Scientist: The target is an HK97 gp10 family phage protein from Pseudomonadota. Its site combines strands with helices rich in hydrophobic residues.

The target sequence is: MAEQDYTFAFRRLDVISAALAKAPEMVNEELSRFFAWVLPHLTSEVVDRMPTAEGHLRRSVIGRTEVSPTGMLGIIGTPLDYALPVELGTKPHAVSESGILALAEWAKRKLPLGQAVSLKTGRPLKTPGIDEAALSAAHAIAWKIRHRGTQGAFMFRDAFIANRAMVLQQFDQTVDRIVKRLGSTA

Our first reference is a 64-residue minibinder: EEFVAFEEDDGGPSLRIVLPFDFLIKELALFLLLYAGGDPRSRRAFRRAVRRYKRRFRRFFERF

Colleague: All structures and outcomes here are computed predictions, judged at the interface, rather than measurements.

Scientist: What does V18→F do in the binder's second strand?

Colleague: It scores level with the reference and is not kept. V18 only grazes target M72 and L73, while phenylalanine rests against both and G71. Contacts elsewhere are both gained and lost, perhaps cancelling out.

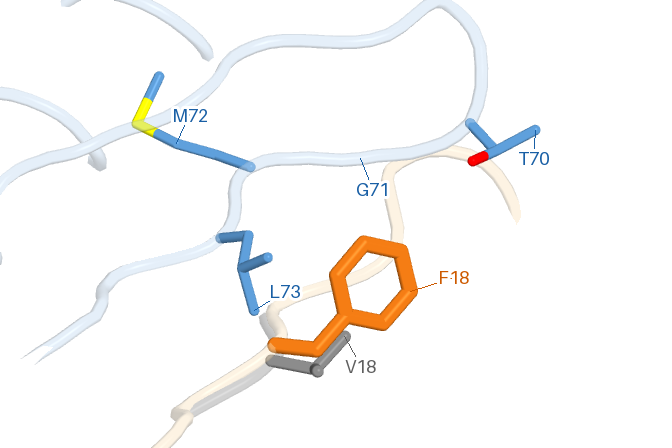
V18→F beside target T70 to L73, with the old side chain gray, the new orange and target residues blue. Dashes in these pictures mark polar contacts in a single prediction; the text counts only contacts that most of the models share.

Scientist: And I17→S + F21→Q + Y53→F?

Colleague: That design ranks far worse. In the reference, I17 contacts target F35, F21 meets target V27 and L31, and Y53 meets target F171 and V175. The model cannot place the new design reliably. Making two hydrophobic residues polar is a plausible cause, but no edit is isolated.

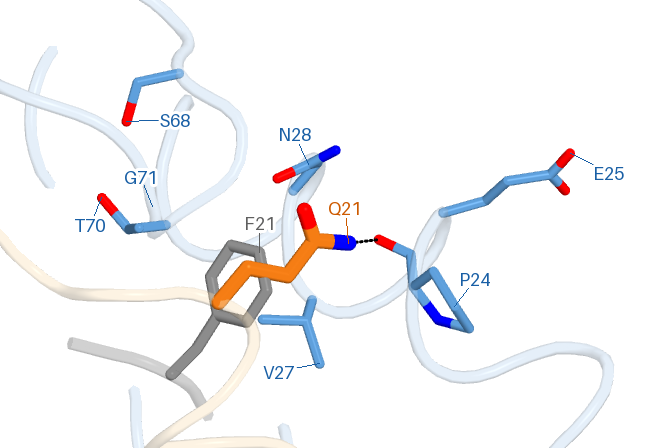
F21→Q near target V27, N28, T70 and G71.

Scientist: What about S14→Q + L19→S + R58→S?

Colleague: It is far less likely to bind, by the model, and its placement is uncertain. S14 has little contact to lose, but L19 sits among target L31, F34, F35 and F171, and R58 forms a salt bridge with target D172. Serine probably replaces neither that hydrophobic bulk nor that charge.

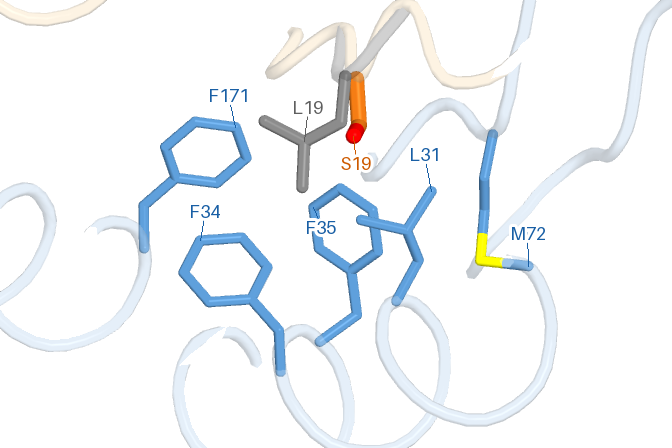
L19→S among target L31, F34, F35 and F171.

Scientist: How does R16→T + F57→L fare?

Colleague: It scores below the reference, where R16 lies against target L73 and I75, and F57 against target L168 and F171. Smaller side chains may cover these less well, though there is no dependable structure to check.

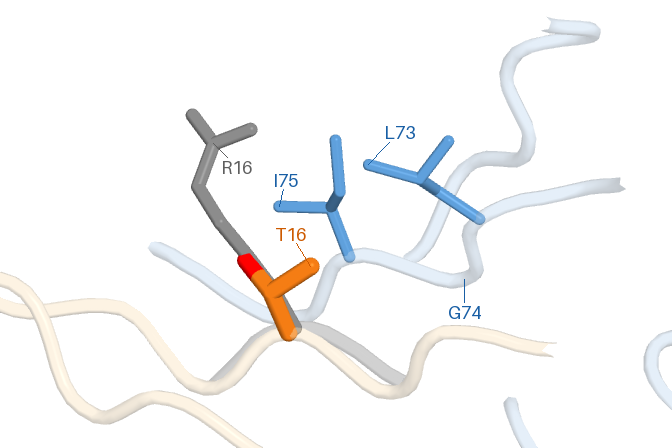
R16→T beside target L73, G74 and I75.

Scientist: And L19→Q + F21→L?

Colleague: The pair comes out far behind in the prediction, with no trustworthy binding geometry. Both original residues touch target L31. Polar glutamine likely suits the hydrophobic surroundings of L19 poorly, but losing the F21 ring may also matter.

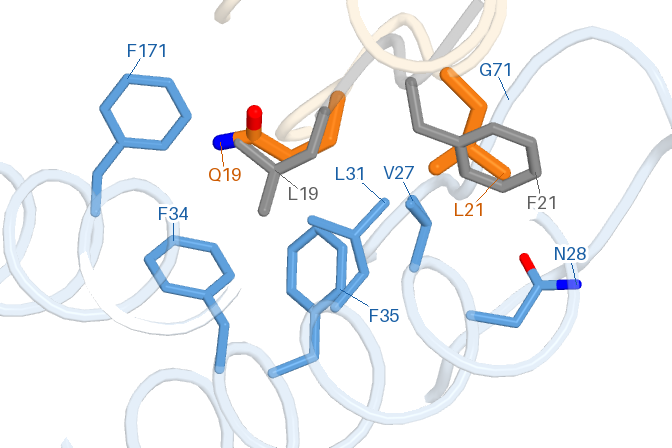
L19→Q + F21→L near target V27, L31, F34 and F35.

Scientist: What happens with A36→L, in the binder's first helix?

Colleague: The ranking is about unchanged, so the reference stays. Alanine brushes target F8 and R12, whereas leucine reaches target I16. Binder L32 gains target L182, while binder I25 loses target A23.

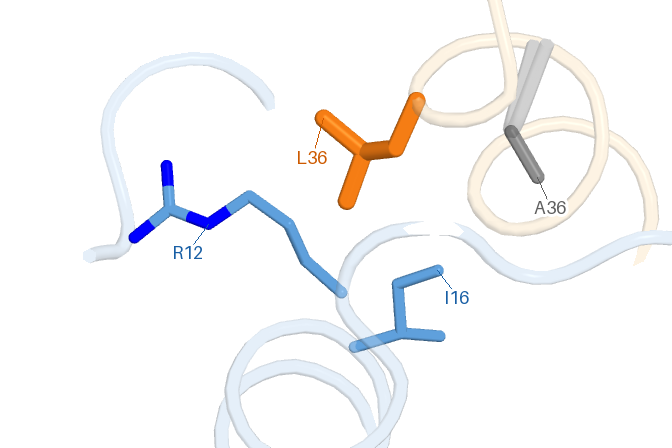
A36→L beside target R12 and I16.

Scientist: And F21→Y + L24→F, in that same helix?

Colleague: This is expected to be a stronger binder and becomes the reference. Tyrosine keeps the ring, adds a hydroxyl and hydrogen-bonds to target N28. L24 hardly reaches target I178, but phenylalanine spans target V27, L31, V175 and I178. Either edit could explain the gain.

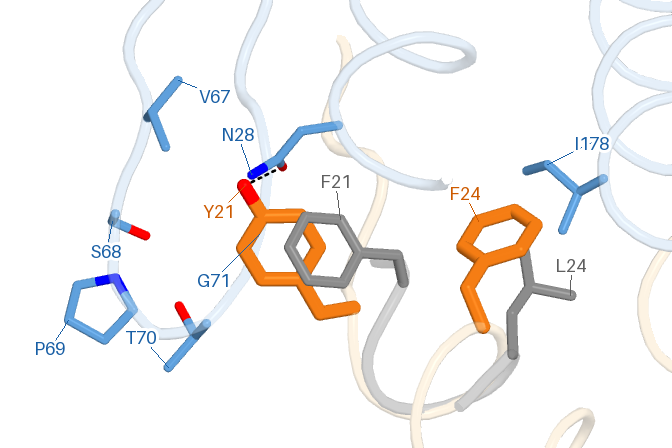
F21→Y + L24→F with target N28, P69, T70 and I178.

Scientist: From there, what does L28→A + F64→E do?

Colleague: It ranks worse. Alanine still touches target L182, but the binder's terminal residue trades packing against target F160 for a backbone hydrogen bond to target R164. Reduced hydrophobic bulk at either position may be responsible.

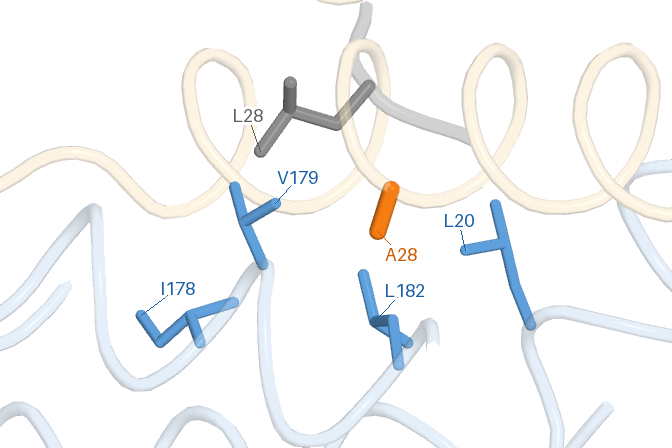
L28→A near target L20, I178, V179 and L182.

Scientist: What about F57→L alone, in the binder's second helix?

Colleague: A weaker binder is expected. Leucine keeps target F171 but loses L168, and binder F24 loses target V175. The ring seems to bridge a stretch of target helix that leucine cannot.

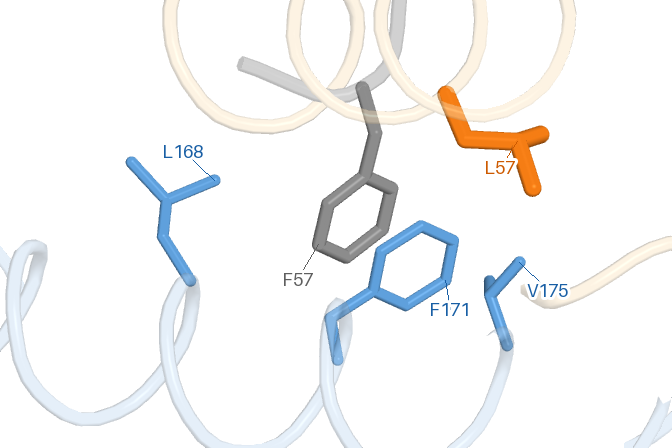
F57→L beside target L168, F171 and V175.

Scientist: And G12→Q + Y21→L?

Colleague: That scores below the reference. Leucine retains target V27 but loses the hydrogen bond to target N28 and much of the ring's packing. Glutamine reaches target P79, while binder positions 12 and 13 lose their backbone bonds to target T78. Both losses could contribute.

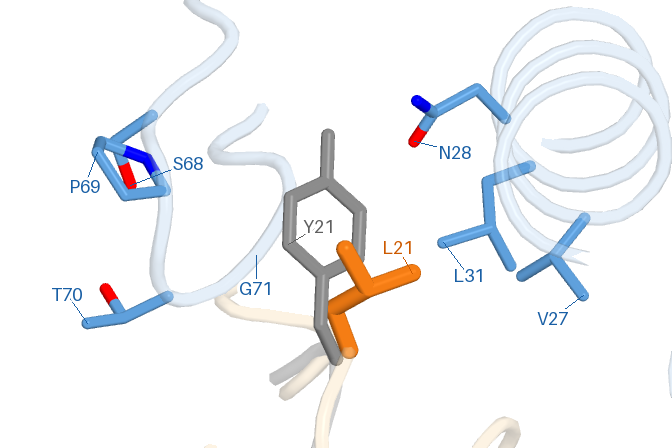
Y21→L near target V27, N28, L31 and T70.

Scientist: How does Y53→F do by itself?

Colleague: It comes out ahead in the prediction and is carried forward. Both rings contact target F171 and V175. Dropping the hydroxyl may suit this nonpolar patch, and binder F31 gains target V179. Other contacts disappear, however, so the contacts alone do not explain the gain.

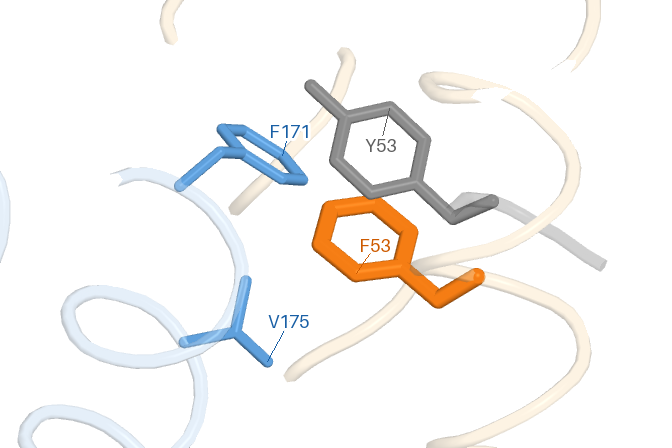
Y53→F beside target F171 and V175.

Scientist: What about E8→N + V18→F + A36→L?

Colleague: This design ranks better and becomes the reference. Binder loop position 8 keeps touching target L84. F18 covers target T70 through L73, where valine makes little contact. Position 36 goes from leaning on target R12 to a backbone hydrogen bond with it, and contacts target V15 and I16. The latter two edits are each neutral in the starting design, so the gain might reflect N8, the combination or the changed background.

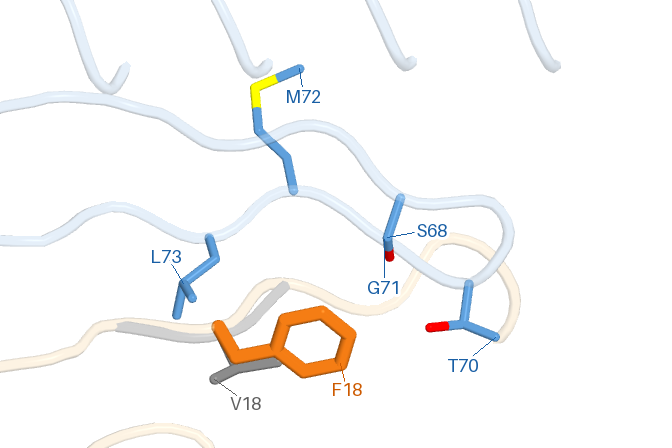
V18→F alongside target S68 and T70 to L73.

Scientist: And F53→I?

Colleague: It scores far below the reference. Isoleucine keeps target F171 but loses V175, and binder F31 and L32 also lose contacts. A branched side chain apparently cannot replace a broad ring here.

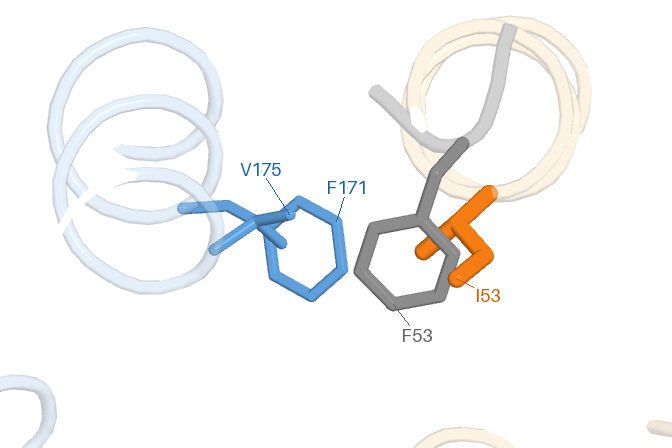
F53→I beside target F171 and V175.

Scientist: What does I25→F + F57→V give?

Colleague: A design far less likely to bind, by the model. F25 adds target V27 to its contacts with target A23 and P24, but binder Y21 and F24 lose packing, possibly through crowding. Valine at 57 loses target L168, as leucine does. Each edit's share is unclear.

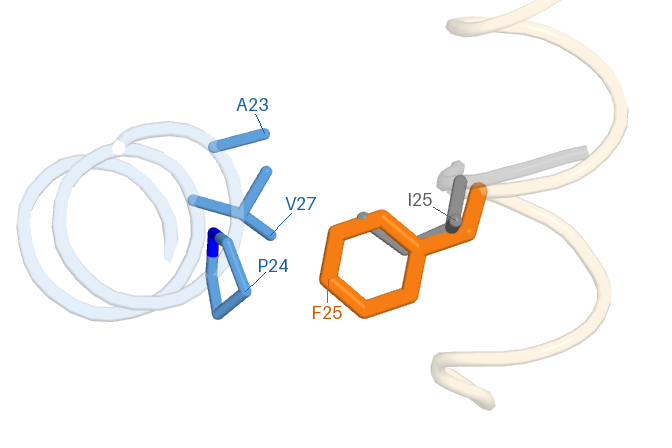
I25→F near target A23, P24 and V27.

Scientist: And N8→V + P13→R + L28→F?

Colleague: It falls far behind in the prediction. Valine keeps target L84, and F28 extends from target L182 to M26, V27 and I178. Arginine gains a salt bridge with target E87 but loses proline's packing against target T78, A83 and L84. Binder G12 also loses its backbone bond. Proline's compact ring may fit better, though the edits are not separated.

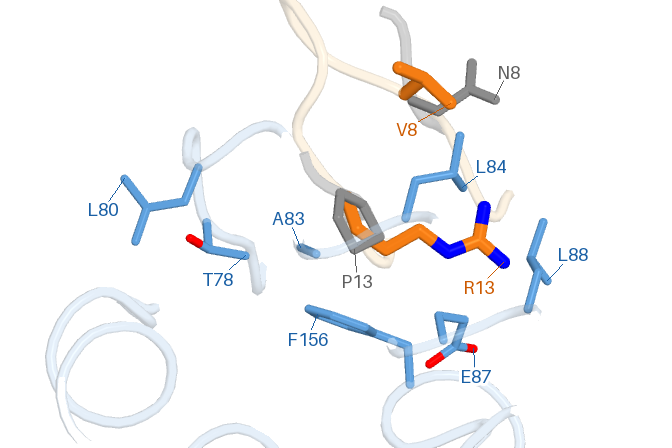
P13→R + N8→V near target T78, A83, L84, E87 and F156.

Scientist: Which design is best overall?

Colleague: The one carrying E8→N + V18→F + F21→Y + L24→F + A36→L + Y53→F. It ranks far better than the start, with a confidently predicted interface.

Its sequence is: EEFVAFENDDGGPSLRIFLPYDFFIKELALFLLLYLGGDPRSRRAFRRAVRRFKRRFRRFFERF

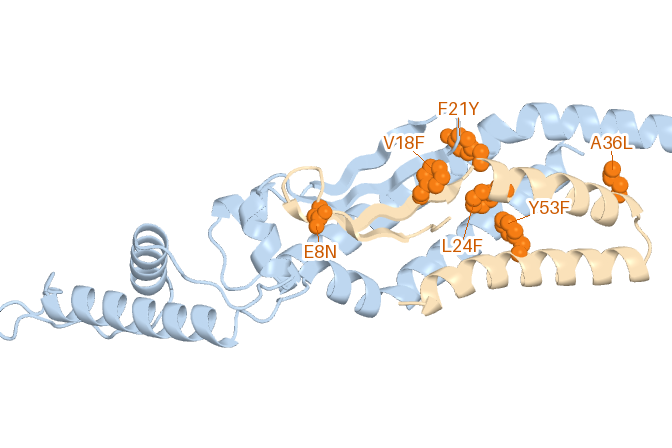
The final complex, with the target pale blue, the binder pale orange and side chains changed from the start as orange spheres.

Scientist: So what does this target want from a binder?

Colleague: The predictions favor a strand whose backbone pairs with target M72, G74, I76 and T78, carrying proline at 13 and hydrophobic side chains at 17 and 19. In the binder's first helix, they favor tyrosine at 21, bonding to target N28, together with phenylalanine at 24. F18 and L36 add coverage, but show a benefit only within a combination.

The clearest single-edit evidence supports phenylalanine at binder positions 53 and 57, against target L168, F171 and V175. Nearby, binder F6, F61 and F64 surround target F160, while binder K54 and R58 pair with target D176 and D172, though none is tested alone.

The predictions argue against polar replacements at 17 and 19, against smaller aliphatic residues at 21, 53 and 57, and against assuming that an added contact makes a better design.